Scientist: The target is dephospho-CoA kinase from the Terrabacteria group: MTKTRGRRALALVGMPGAGKSVCAKHLESLGFFQFRFGGIVVREVLGRSWPLTPENERIVREELRAKDGMAAIAKQAIPVLREALEEHPNIVIDGLYSWSEYKLLRKELDAELIVVAVISERRVRYDRLARRKERPLSEDEAESRDYAEIEKLEKGGPIAIADFVLVNNGKRKKLIKKLDRLIEKLDFEPK

The starting design is a 65-residue minibinder: NFLDELVRALFFMSTDDQKKVLRMMIPILRSKRKGSNSPEYRKQLQFAIKNLKGYLKLLDREEKD

A model of the two together, with the target as the first chain:
């Protein structure tokens, strides 16, 4: 029969306001372990005994990338991800931003990497970002963030090459239904 | 150091569990700070409290992505 393990990681990608957080939270409720690339940055900031602020997070990200390239954070994440894959049957990766990071994970992670893009129309995303309770963004701020994520973080590549797409222009419940069907189709072990 | 070790442990928890631990620990550290007469220890506790609150804010930002 099959003797290989089903080591698989589901990576959520998408532009700000597309609904990745809704998907990630739902997957956690189904027993998925959520791995966050942001934790690598936090570990580095605190390891330097620096206060954890958005500015210090940015400085650390830039220094890591200047030293080790656009895949620097993913490079540091790989040992942690391998450990998580040994301990958890189902993993969702959040914060996979760059094309360089995708390529490194694909090469170095001993698991099937399944990329799921959460896609929403730009107007829909901007309306959501403007209405959110925490740090609402003006239209100009949302556009500036999109440009920075595409140009500085290489975020377009993983979205463009996604294995599956979940379109989210409507209600949360419809997105969750689509996600449930995808999880069933891929035969992930629920809890 | 305490913060580094705590964050490494939190790293392997679900997002909801990380938030629960952070929300539970912040009042504990405040109580310890309030009860301490050591200026150096009070400074260490204040730095820890600030960083645990910063981590909560980071988790909230990432959830809005």
């Amino acid at each position: 029969m099959t003797k290989t393990r089903g080591r698989r990681a589901l990576a959520l990608v998408g532009m700000p306001g597309a609904g990745k957080s809704v998907c990630a939270k739902h997957l956690e409720s189904l027993g998925f372990f959520q791995f966050r690339f942001g934790g690598i940055v936090v570990r580095e900031v605190l390891g330097r005994s620096w206060p954890l602020t958005p500015e210090n997070e940015r400085i650390v990200r830039e220094e890591l990338r200047a030293k080790d390239g656009m895949a620097a954070i993913a490079k540091q994440a790989i040992p942690v991800l391998r450990e998580a894959l040994e301990e958890h049957p189902n993993i969702v990766i959040d914060g996979l931003y760059s094309w360089s990071e995708y390529k490194l994970l694909r090469k170095e992670l001993d698991a099937e990497l399944i990329v799921v893009a959460v896609i929403s129309e730009r107007r829909v995303r901007y309306d959501r970002l403007a209405r959110r309770k925490e740090r609402p963004l003006s239209e100009d701020e949302a556009e500036s963030r999109d440009y920075a994520e595409i140009e500085k973080l290489e975020k377009g590549g993983p979205i463009a090459i996604a294995d599956f797409v979940l379109v989210n222009n409507g209600k949360r419940k419809k997105l969750i239904k689509k996600l449930d069907r995808l999880i069933e189709k891929l035969d992930f072990e629920p809890k | 150091n305490f913060l580094d070790e705590l964050v490494r442990a939190l790293f392997f928890m679900s997002t909801d569990d990380q938030k629960k631990v952070l929300r539970m620990m912040i009042p504990i550290l405040r109580s310890k700070r309030k009860g301490s007469n050591s200026p150096e220890y009070r400074k260490q506790l204040q730095f820890a409290i600030k960083n645990l609150k910063g981590y909560l804010k980071l988790l909230d930002r990432e959830e809005k992505d």

How does it sit?

Colleague: Every structure and outcome here is computed, not measured. On the binder's first helix, F11 nestles among target F35, G39, I40 and V80. On the second, T15 hydrogen-bonds to target E28 and R36. The third lays F47, N51 and Y55 along the target's V42 to L52 stretch, then forms salt bridges from R61 and E62 to target E57 and R36.

Scientist: What do the binder mutations E62Q and K64Y, in the third helix, do in the first round?

Colleague: The ranking hardly moves, so neither is kept. Q62 gives up the salt bridge to target R36, while Y64 rests against target R132 and binder D65 gains backbone hydrogen bonds. Gains and losses may cancel.

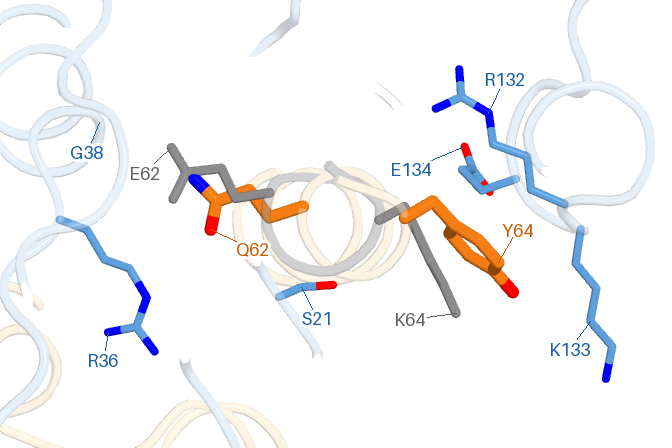
E62Q and K64Y near target R36 and R132, with old side chains gray, new ones orange and target residues blue. The close-ups each come from a single predicted structure, whose polar contacts are dashed; the description keeps to bonds found in a majority of the models.

Scientist: What about V7I and F11V in the first helix, with L59K in the third?

Colleague: They are predicted to weaken binding greatly, and no reliable placement emerges. Originally V7 meets target V42 and L46, and L59 only grazes the target. A small valine probably cannot fill F11's hydrophobic site, though three mutations share the blame.

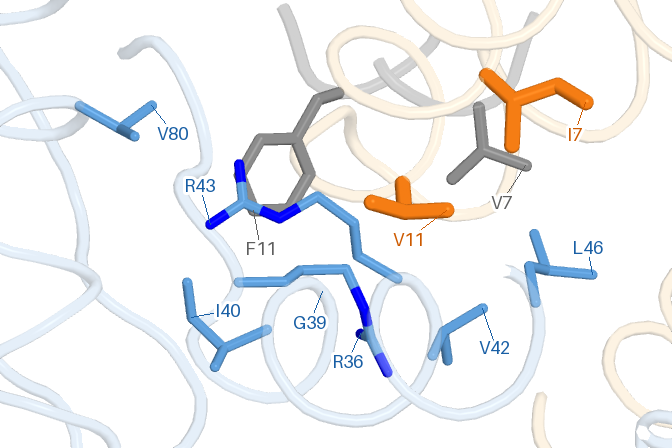
V7I and F11V beside target I40, V42, L46 and V80.

Scientist: And S14T, in the loop after the first helix, with R61T?

Colleague: That ranks lower, with its position uncertain. S14 only brushes target E28, whereas R61 pairs with target E57. Short, neutral threonine cannot make that salt bridge, which may explain the drop.

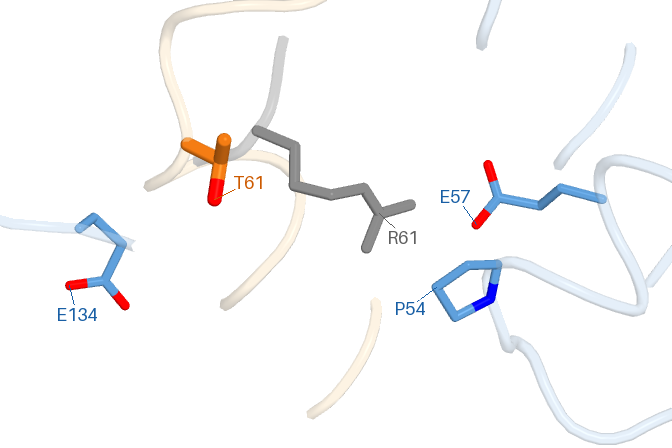
R61T near target P54 and E57.

Scientist: Suppose the only mutation is E62D?

Colleague: Predicted binding is essentially unchanged, and the starting design stays. Aspartate keeps the charge but is shorter, and loses the salt bridge to target R36. As with glutamine, that bridge looks dispensable.

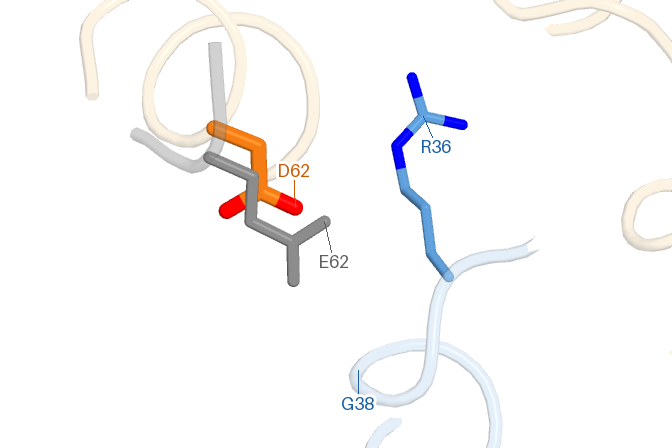
E62D beside target R36 and G38.

Scientist: How do L59M, R61K and K64H fare, all in the third helix?

Colleague: This variant is predicted to bind more weakly, and its new contacts cannot be trusted. L59 and K64 had little contact to lose. Lysine at 61 stays positive but may pair less well with target E57 than arginine's longer, forked side chain.

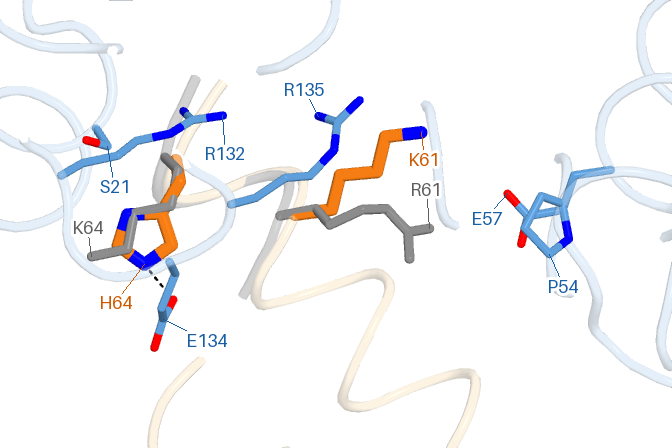
R61K and K64H near target E57, R132 and E134.

Scientist: What happens with N51A and Y55E, midway along that helix?

Colleague: The design ranks far lower and finds no dependable position. N51 had hydrogen-bonded to the backbone of target L52, and Y55 had covered target V42 and L52. Alanine cannot make that side-chain bond, and glutamate brings charge to a greasy patch, so either could be responsible.

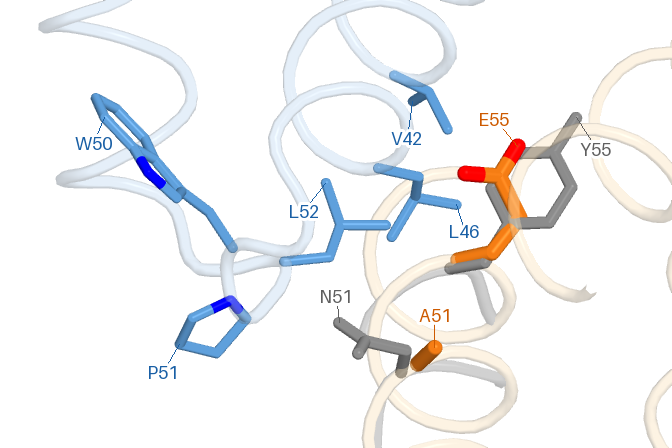
N51A and Y55E laid onto the earlier design's pose, by target V42, L46 and L52.

Scientist: Next, D4N in the first helix and T15L in the second?

Colleague: They rank level with the starting design, which remains the best design so far. Position 4 stays peripheral. L15 loses threonine's side-chain hydrogen bonds to target E28 and R36 but keeps the backbone bond to E28, suggesting the hydroxyl is optional.

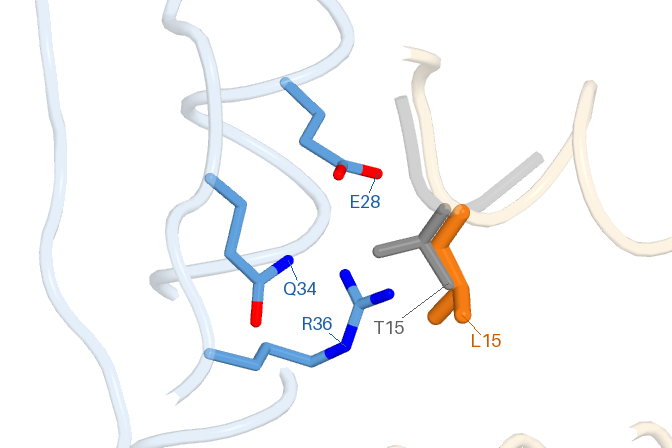
T15L beside target E28 and R36.

Scientist: What of L45M in the third helix and D65R at the tail?

Colleague: Again the ranking holds steady, and neither carries forward. Position 45 is off the interface either way. R65 trades aspartate's salt bridge to target R145 for one to E149, but sits near the positive K20, R145 and K155, perhaps offsetting the new pairing.

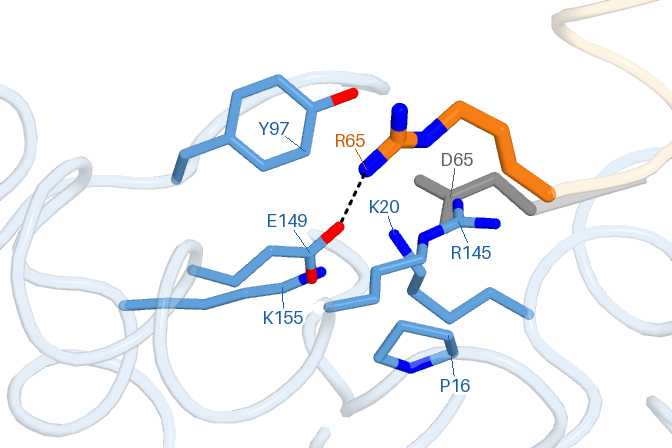
D65R among target K20, R145, E149 and K155.

Scientist: And L3I with F11I, both in the first helix?

Colleague: The pair is predicted to weaken binding, leaving the placement unclear. L3 merely skims target L46, so I suspect F11I. Isoleucine is hydrophobic but lacks the broad ring that spans target F35, I40 and V80.

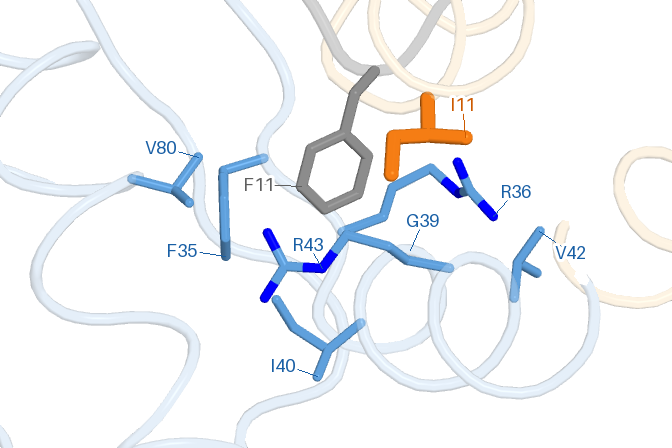
F11I facing target F35, G39, I40 and V80.

Scientist: What does D65Q do alone?

Colleague: It makes no appreciable difference to the ranking and is set aside. Neutral glutamine loses the salt bridge to target R145, so that pairing seems to contribute little.

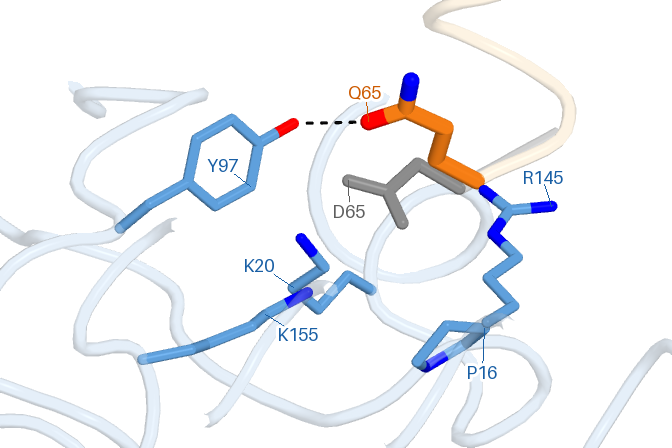
D65Q near target K20 and R145.

Scientist: How about F11V together with R61K?

Colleague: It ranks lower, with no convincing arrangement on the target. The ring against target F35 and the arginine facing target E57 both go. Every variant altering either position has ranked lower, but none changes just one residue.

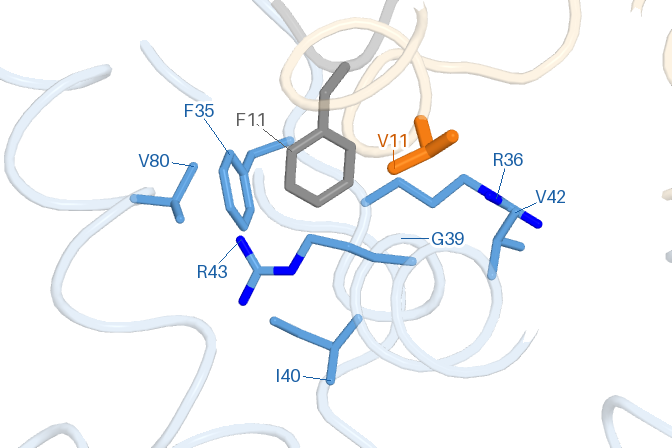
F11V beside target F35, I40 and V80.

Scientist: What comes of R8Y in the first helix, with K64N?

Colleague: They are predicted to strengthen binding, and this becomes the best design so far. Y8 lies against target R43 as arginine did, plausibly without the repulsion between like charges. N64, like lysine, makes only glancing contact. Binder N1, L3 and D4 also settle against target L46 and G47. Neither mutation can claim sole credit.

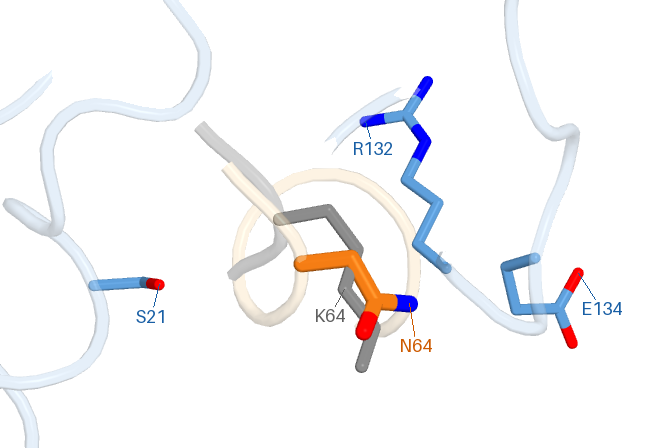
K64N near target S21, R132 and E134.

Scientist: On that design, what do L3A, F47K and E62H do?

Colleague: The ranking falls sharply, and the binding geometry is unresolved. L3 had leaned on target L46, F47 on target S49, W50 and P51, and E62 had paired with target R36. Since position 62 tolerated earlier changes, lost hydrophobic packing at 3 or 47 is the likelier cause.

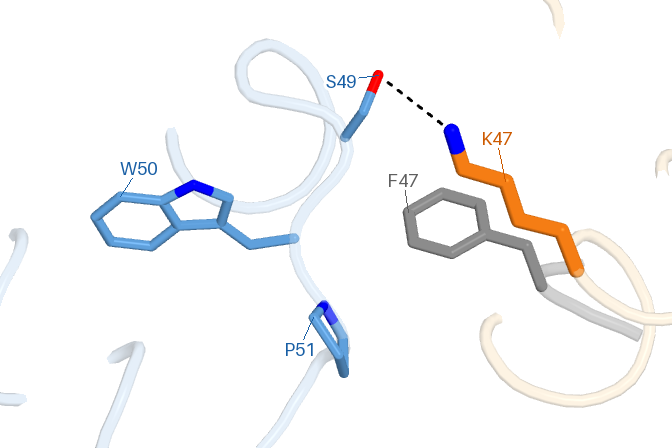
F47K against target S49, W50 and P51.

Scientist: And N1F, at the binder's very start, with N51R?

Colleague: That variant is predicted to bind much more weakly, with no trustworthy fit. Both asparagines had hydrogen-bonded to the target's backbone, N1 at L46 and N51 at L52. Phenylalanine has no polar side chain, and arginine may be too long for N51's spot.

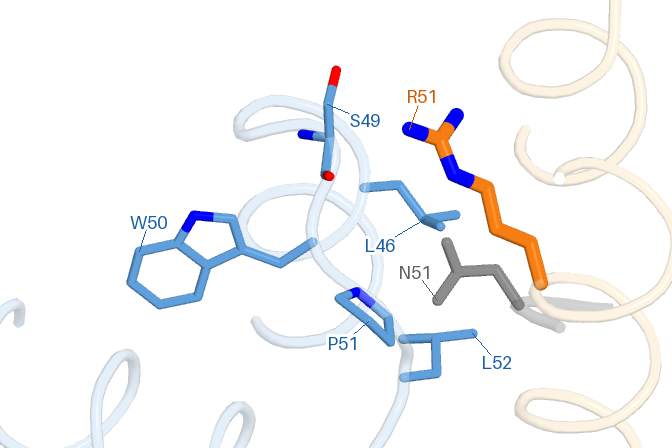
N51R beside target L46, P51 and L52.

Scientist: What happens in the round with D4E, S14P and L58W?

Colleague: It ranks far higher, and all three carry forward. L58 met only target V42, while W58 spreads over R36, G38, G39 and V42. Glycines have no side chain, which probably leaves room for the broad ring. The longer E4 forms a salt bridge to target R43, and P14 stays marginal, like serine. Binder E62 loses its bridge to R36. The tryptophan is an appealing explanation, but it is never tested alone.

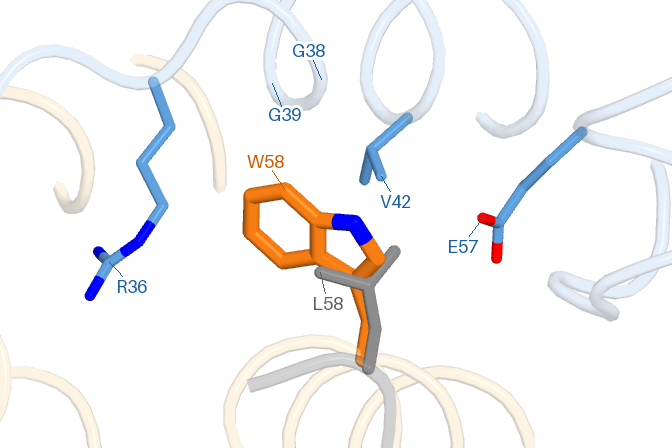
L58W over target R36, G38, G39 and V42.

Scientist: And L56I by itself, in the third helix?

Colleague: The design is predicted to bind more tightly, making it the best design so far. Neither residue has lasting contact with the target, so direct contacts don't explain it. The helices may shift subtly, as binder V7 now meets target R43, and E4 swaps its salt bridge there for a backbone hydrogen bond.

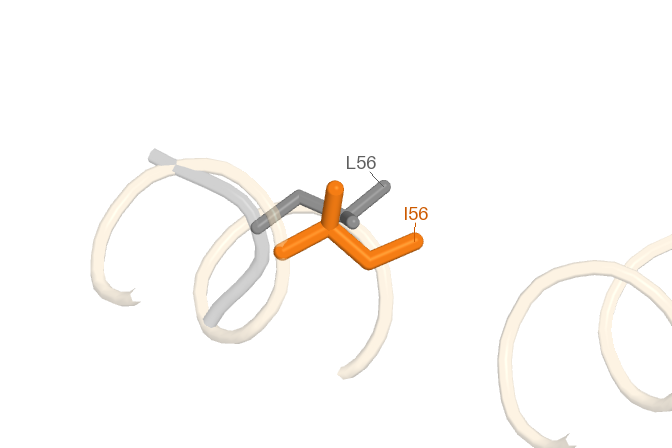
L56I, with no target residue near enough to be drawn.

Scientist: What about F12H in the first helix and E63K in the third?

Colleague: Together they rank lower and are dropped. F12 had nestled among target F33, V80, E83 and A84, while the smaller, more polar histidine keeps only E83. K63 loses the backbone hydrogen bond to target S21, and binder Y8 loses one to E83. Any of these losses could matter.

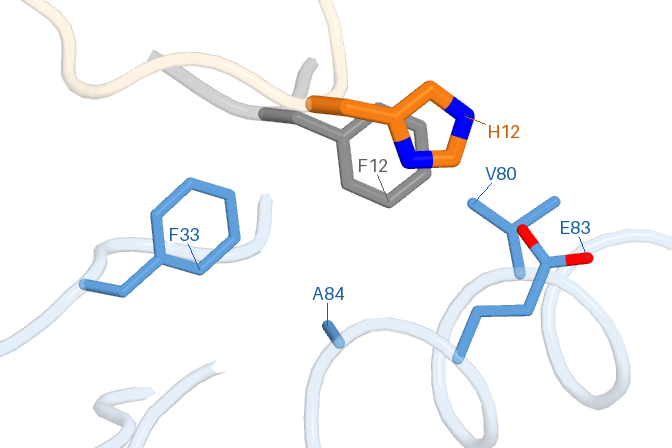
F12H near target F33, V80, E83 and A84.

Scientist: Which design comes out on top?

Colleague: The one carrying D4E, R8Y, S14P, L56I, L58W and K64N. It ranks far higher than the start, with a confidently predicted interface: NFLEELVYALFFMPTDDQKKVLRMMIPILRSKRKGSNSPEYRKQLQFAIKNLKGYIKWLDREEND

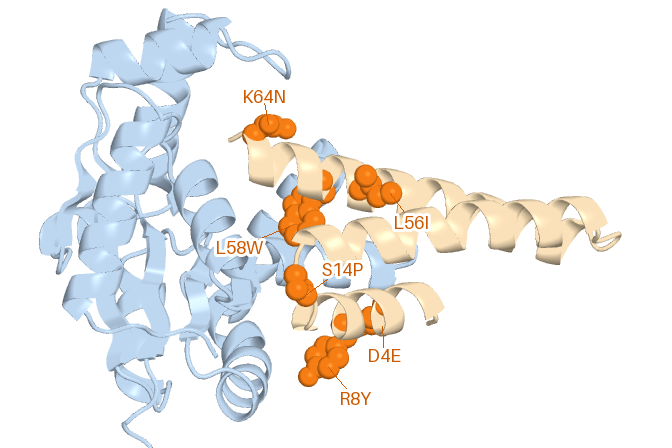
The final complex, with the target pale blue, the binder pale orange and the changed side chains as orange spheres.

Scientist: So what does this target want from a binder?

Colleague: The predictions favor aromatic coverage of its helical face: binder F11 and F12 around target F35, F33 and V80, Y8 against R43, F47 at W50 and P51, Y55 on V42, and W58 over G38 and G39. They also favor asparagine at 51 for the target's L52 backbone, arginine at 61 for E57, and isoleucine at 56, away from the interface. The salt bridges from 62 and 65 look optional. Most of this rests on combined mutations, but the pattern argues against shrinking the aromatic residues, making them charged, or replacing N51 or R61.